# Editing a minibinder against a clostridial ribonuclease P protein

The target is the protein component of ribonuclease P from Clostridia.

Target sequence: MRCNLLSDNNRIRKNTDFKRAYQYGNLFFSHYFVLHSLKRDDQKSTRLGIVPSRKIKKAVLRNRLKRRIREIFKQYSKHIKKSYDLVLNTRNDAINASFEDLKKDFEHLIKKSQLEIEPGSDDQVVGS

Starting binder, 84 residues: MTKEEIEKRLKELQEDLGITEDEIAVMSEVYIETAFFLSLDTGKEDEETKQKAARILARKFKISVKDAEKLAEVIEAEEELEAQ

The two are predicted to dock like this:
């Protein structure tokens, strides 16, 4: 039933929403990711769109990488500010990276992009 | 363009822009994916789409549009070569 804990409310699904993030989003990058970060003017949850590298030819491998990244996002999502559209492209040999290396790199990227919620305050989401 | 010419052009751009090999790789990745997503409305990466992607690249990396267009040209040549 709830086998995908990254619900439909936390996924970017429409091509126009990806396009907006590419056009207007702020750019940050790390060893395994490029992040396009776009603030929305609502109070809804942050959404994630994952774009595996075009160099990954097999659909099963692309889907496995997306699943690992969604799990990392799910584990870290309570530390991420609300009301963002995040588009992540994968880069380099992300398909062969360990889960822990991907997770550490993702967390670094969230901090670098100033998307991390300040520790110990639930109301700090508003005070960004 | 040959592989060697592409590598030479990318090296020249790195030196001109004062950026690392990793940074120019990220620029290439951003250009490719931006052009792809911009093309989804029309179904093709025409000249207008490529020019818009280059302008977005220039803005995001704070380089001139002309430098972004030079990089886009090399990226397109590299894409053609890797189409094997």
């Amino acid at each position: 039933m709830r086998c995908n804990l990254l619900s439909d409310n936390n996924r970017i699904r429409k091509n126009t929403d990806f396009k907006r993030a590419y056009q207007y989003g702020n750019l940050f990058f790390s060893h395994y990711f490029v992040l396009h970060s776009l603030k929305r003017d609502d109070q809804k949850s942050t959404r994630l769109g994952i774009v595996p590298s075009r160099k990954i030819k097999k659909a099963v491998l692309r889907n496995r990488l997306k699943r690992r990244i969604r799990e990392i996002f799910k584990q870290y999502s309570k530390h991420i500010k609300k009301s963002y559209d995040l588009v992540l492209n994968t880069r380099n040999d992300a398909i062969n990276a360990s889960f822990e290396d991907l997770k550490k790199d993702f967390e670094h990227l969230i901090k670098k992009s100033q998307l991390e919620i300040e520790p110990g305050s639930d109301d700090q989401v508003v005070g960004s | 363009m040959t592989k060697e010419e592409i590598e030479k052009r990318l090296k020249e751009l790195q030196e001109d822009l004062g950026i690392t090999e990793d940074e120019i790789a990220v620029m290439s990745e951003v250009y490719i994916e931006t052009a792809f997503f911009l093309s989804l409305d029309t179904g093709k990466e025409d000249e207008e789409t490529k020019q818009k992607a280059a302008r977005i690249l220039a803005r995001k990396f704070k380089i001139s549009v002309k430098d972004a267009e030079k990089l886009a040209e090399v990226i397109e040549a590299e894409e053609e070569l890797e189409a094997q």

The binder's helices 2 and 3 meet a target helix bearing F18, K19, Y22 and Q23, and strands bearing L27, F29 and H36. The target's R91 adds positive charge from a loop. All structures and outcomes here come from computer predictions, not laboratory measurements.

## Step 1: E33→K

Q: E33, in binder helix 2, rests against target Y22. How does E33→K change affinity?

A: It is predicted to lower it. The variant cannot be placed reliably, perhaps because nearby target arginines repel lysine.

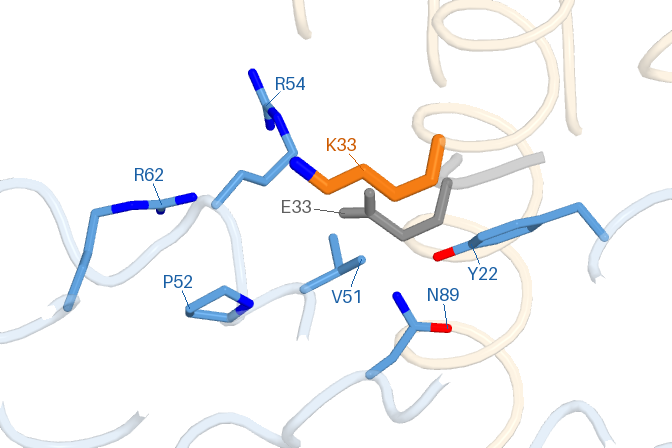
E33→K near target Y22, R54 and N89, with the old side chain gray, the new one orange and target residues blue. Each close-up shows one of several predicted models, with close polar atoms joined by dashes; the text goes by what most predictions agree on, which may be fewer bonds.

## Step 2: K8→E and F37→L

Q: Binder K8, in helix 1, has no steady partner, while F37, in helix 2, touches target F18 and Y22. Are K8→E and F37→L harmful or helpful?

A: Harmful, by prediction, with no clear binding arrangement. Losing an aromatic ring may matter, but neither edit is isolated.

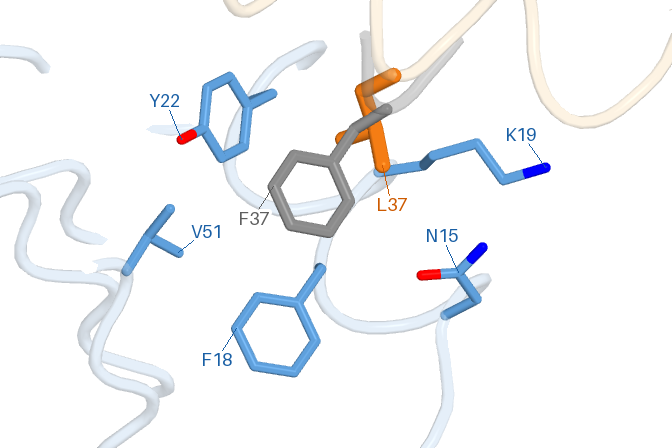
F37→L beside target F18 and Y22.

## Step 3: L40→F

Q: Binder L40 meets N15 on the target helix. Is L40→F affinity-enhancing, affinity-reducing or neutral?

A: Neutral, as modelled, so leucine stays. Phenylalanine meets the same asparagine, apparently finding no use for its extra surface.

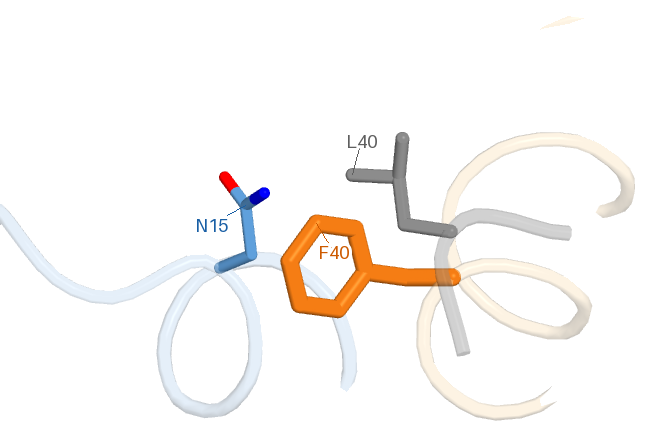
L40→F beside target N15.

## Step 4: R59→S

Q: R59, in binder helix 3, hydrogen-bonds to the backbone of target Q23. How does R59→S compare with the best design so far?

A: It matches closely in predicted affinity and is not kept. Serine loses the bond, which suggests that it contributes little.

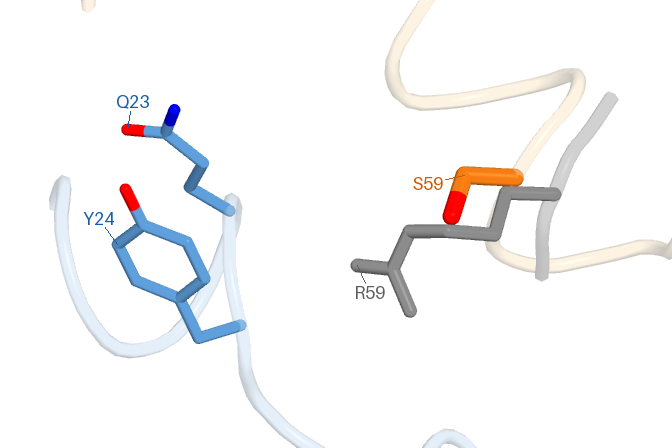
R59→S near target Q23 and Y24.

## Step 5: V30→A

Q: Binder V30 nestles against L27 and H36 on the target's strands. Is V30→A expected to increase affinity?

A: No, a large decrease is expected. No dependable complex emerges, probably because alanine is too short to fill this hydrophobic contact.

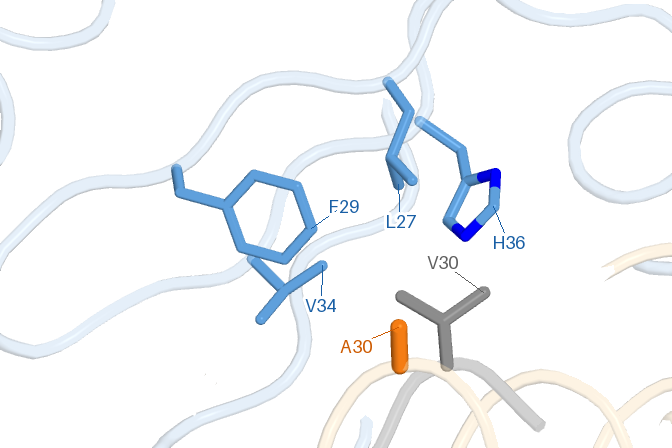
V30→A facing target L27, F29, V34 and H36.

## Step 6: E33→S and E45→Y

Q: Binder E33 touches target Y22, while E45, in a binder loop, makes no lasting contact. How do E33→S and E45→Y change affinity?

A: They raise predicted affinity greatly, and both carry forward. S33 keeps target Y22 and hydrogen-bonds to target N89, while Y45 finds no partner. Binder E79 gains a salt bridge to target R54, and binder E29 loses its bridge to target R91. The contacts point toward the small, polar serine, though the credit cannot be divided.

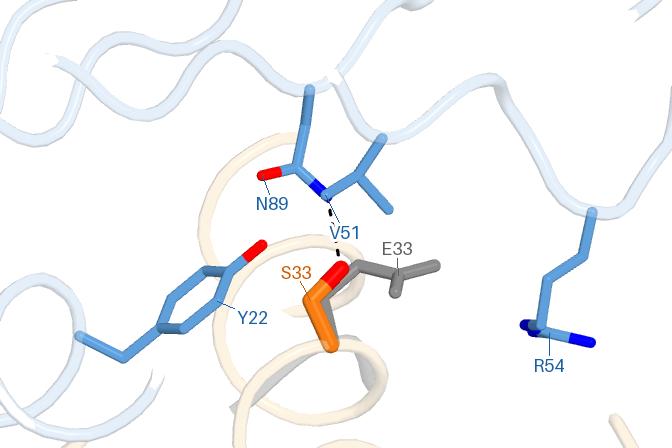
E33→S among target Y22, R54 and N89.

## Step 7: I32→G

Q: Binder I32 leans on R54 in a target loop. Is I32→G harmful or helpful?

A: Neither, in the prediction, and isoleucine stays. Glycine only grazes R54, so this packing seems dispensable.

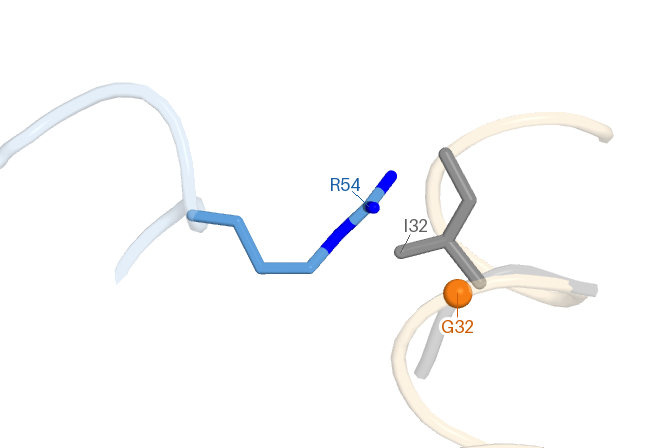
I32→G beside target R54.

## Step 8: F37→Y and K60→I

Q: Binder F37 touches target F18 and Y22. K60, in binder helix 3, hydrogen-bonds to target H36 and the backbone of Y22 and G25. Is F37→Y with K60→I enhancing, reducing or neutral?

A: Strongly affinity-reducing, as computed, with no reliable placement. Isoleucine cannot make lysine's side-chain hydrogen bonds, but this step alone cannot assign blame.

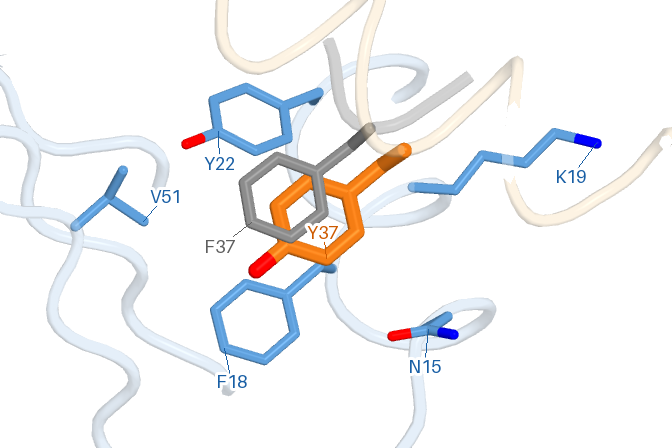
F37→Y near target F18, K19 and Y22.

## Step 9: V26→I and S33→R

Q: Binder V26 sits against target F29, V34 and R91, and binder S33 meets target Y22 and N89. How does V26→I with S33→R compare with the best design so far?

A: It falls short in predicted affinity. I26 loses target F29. R33 keeps target Y22 and reaches V51 and the P52 backbone, but gives up N89. Either larger side chain could be the poorer fit.

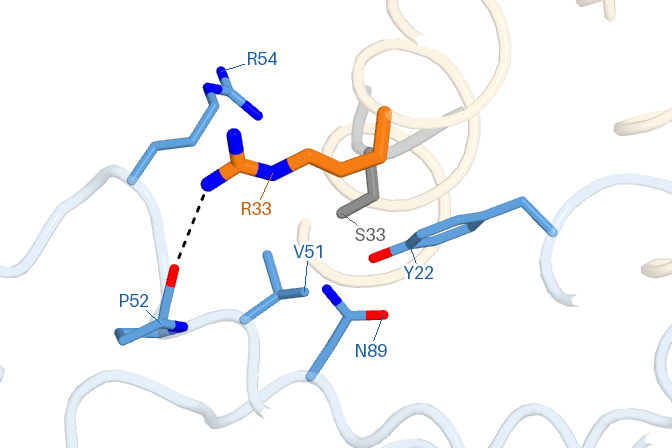
S33→R among target Y22, V51, P52 and N89.

## Step 10: V26→E and F37→M

Q: Binder V26 covers target F29, V34 and R91, while binder F37 meets target F18 and Y22. Are V26→E and F37→M expected to increase affinity?

A: No, a decrease is expected. E26 forms a salt bridge with target R91 but loses V34, and M37 adds target K19. Among other shifts, binder E29 regains target R91, while binder S33, I32 and L40 lose target N89, R54 and N15, respectively. New charge pairs may not repay the disturbed fit.

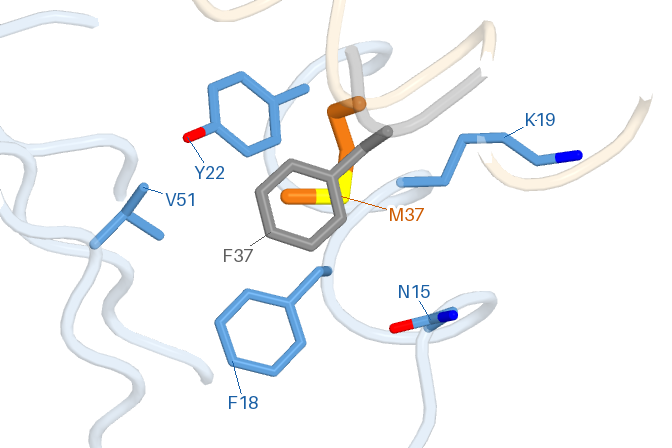
F37→M against target F18, K19 and Y22.

## Step 11: A25→Y and I56→Y

Q: Binder A25, in helix 2, has no regular partner, and I56, in helix 3, touches target Q23. How do A25→Y and I56→Y change affinity?

A: They lower predicted affinity sharply, leaving the binder's position uncertain. Either bulky ring might cause crowding.

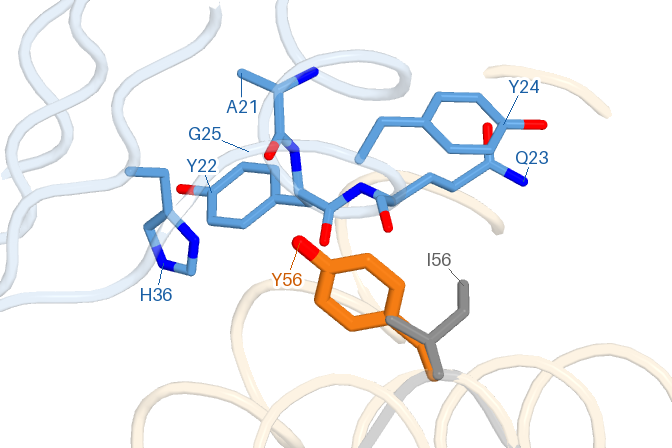
I56→Y, laid onto the earlier design's pose, near target Y22, Q23 and Y24.

## Step 12: F37→Y

Q: Binder F37 lies against target F18 and Y22. Is F37→Y alone harmful or helpful?

A: Helpful, by prediction, and it is kept. Tyrosine holds those aromatic neighbors and adds target N15 and K19, its hydroxyl plausibly suiting their polar surroundings. This implicates K60→I in the loss at step 8.

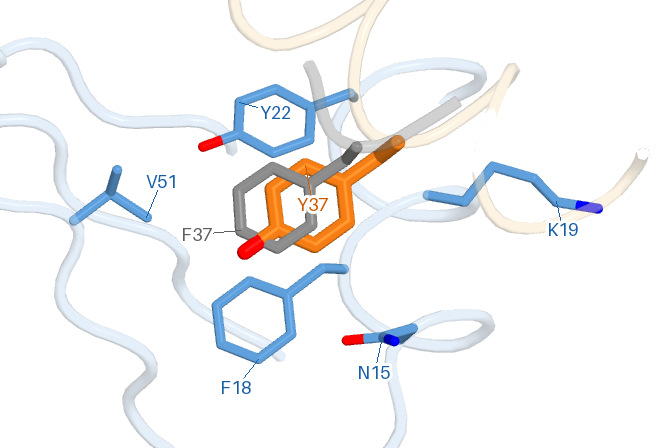
F37→Y among target N15, F18, K19 and Y22.

## Step 13: V30→A

Q: Binder V30 still touches target L27 and H36. With S33, Y45 and Y37 now in the binder, is V30→A enhancing, reducing or neutral?

A: Again strongly affinity-reducing, as modelled. Alanine holds no steady contact, and binder L38 loses target Q23. Gains elsewhere apparently cannot replace valine's packing.

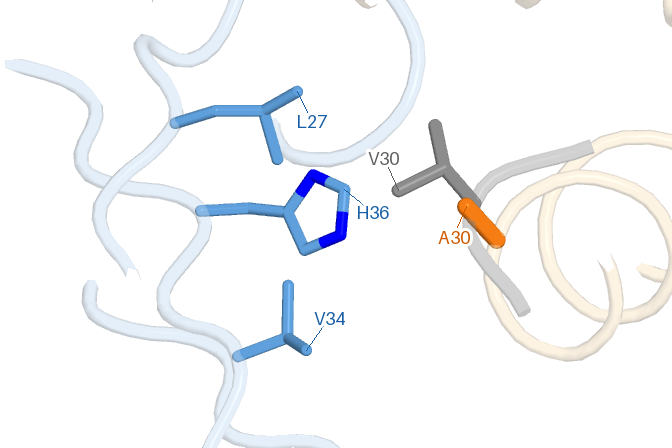
V30→A facing target L27, V34 and H36.

## Step 14: M27→A

Q: M27, in binder helix 2, makes no consistent target contact. How does M27→A compare with the best design so far?

A: It comes out ahead in predicted affinity and carries forward. Alanine has no steady partner either, so the contacts do not explain the gain.

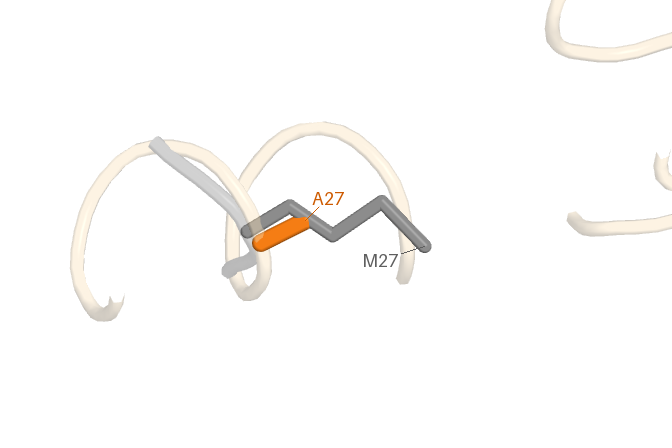
M27→A, with no target residue close enough to draw.

## Step 15: V26→M and R59→H

Q: Binder V26 contacts target F29, V34 and R91, and binder R59 bonds to the target's Q23 backbone. Are V26→M and R59→H expected to increase affinity?

A: No, a large drop is expected. M26 loses target V34 and H59 loses target Q23, while binder E29 picks up target S53. Since R59→S was neutral earlier, methionine is the likelier cause, though histidine is not cleared.

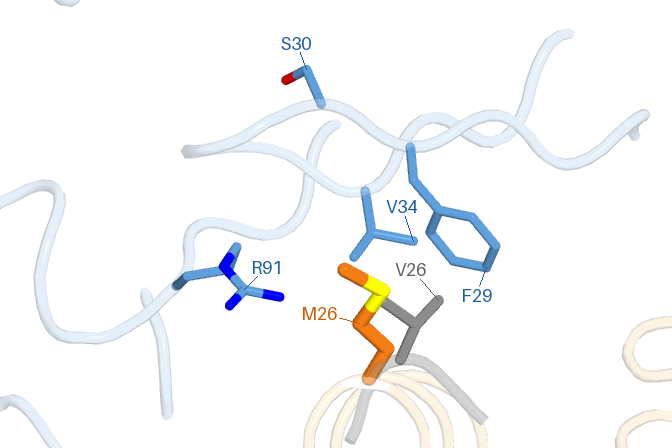
V26→M near target F29, V34 and R91.

## Step 16: S33→D

Q: Binder S33 touches target Y22 and hydrogen-bonds to target N89. How does S33→D change affinity?

A: It lowers predicted affinity greatly, although aspartate keeps those contacts and adds a salt bridge to target R54. Stripping water from a charged group here may cost more than the bridge returns, consistent with the results for glutamate, lysine and arginine.

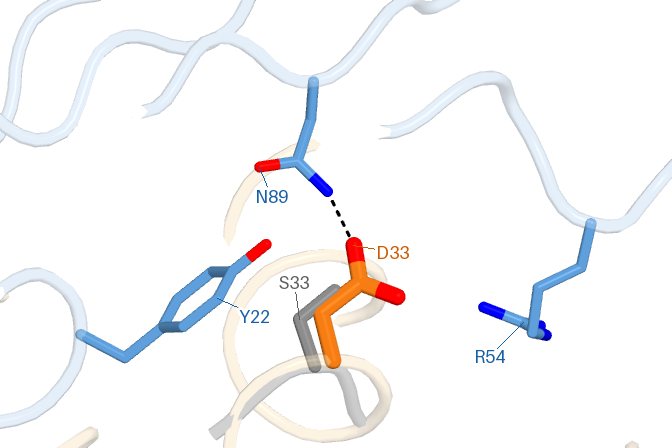
S33→D among target Y22, R54 and N89.

## Step 17: L38→F

Q: Binder L38 lies along K19 and Q23 of the target helix. Is L38→F enhancing, reducing or neutral?

A: Neutral in predicted affinity, so leucine stays. Phenylalanine meets the same flexible side chains, which probably accommodate either shape.

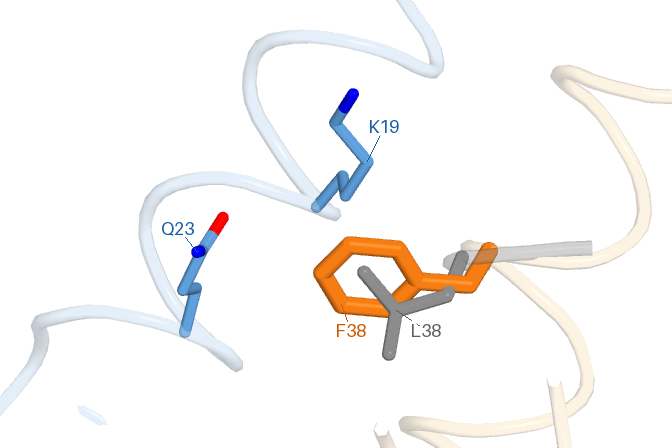
L38→F beside target K19 and Q23.

## The final design: M27→A, E33→S, F37→Y and E45→Y

The best design overall comes from step 14 and is predicted to bind far better than the start, with a confidently modelled interface.

Final sequence: MTKEEIEKRLKELQEDLGITEDEIAVASEVYISTAFYLSLDTGKYDEETKQKAARILARKFKISVKDAEKLAEVIEAEEELEAQ

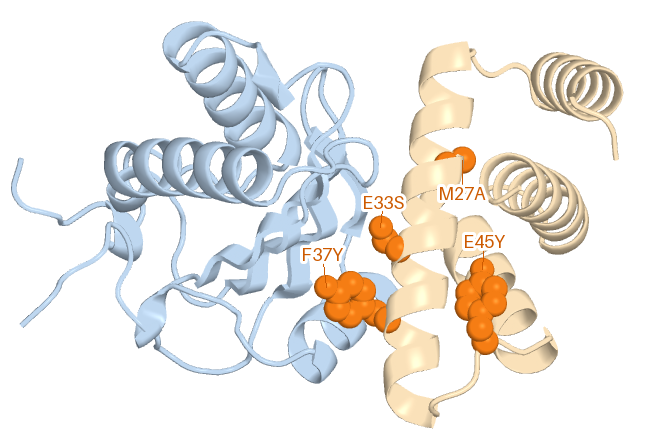
The final complex, with the target pale blue, the binder pale orange and the side chains changed from the start as orange spheres.

## What this target wants

The predictions favor a binder whose helix 2 fits closely across the target's strands and helix. Valine at binder position 30 covers target L27 and H36, and tyrosine at 37 spans target N15, F18, K19 and Y22. Position 33 appears to suit a small, uncharged side chain that hydrogen-bonds to target N89. Binder V26, against target F29, V34 and R91, and binder K60, bonding to the target's backbone and H36, also look worth keeping, though both are changed only in paired edits.

Binder positions 32, 38, 40 and 59 tolerate the single edits tried, and alanine is favored over methionine at 27. The predictions argue against shrinking position 30, placing a charge at 33, or putting tyrosines at both 25 and 56. Even beside this target's arginines, an added salt bridge does not guarantee better predicted binding.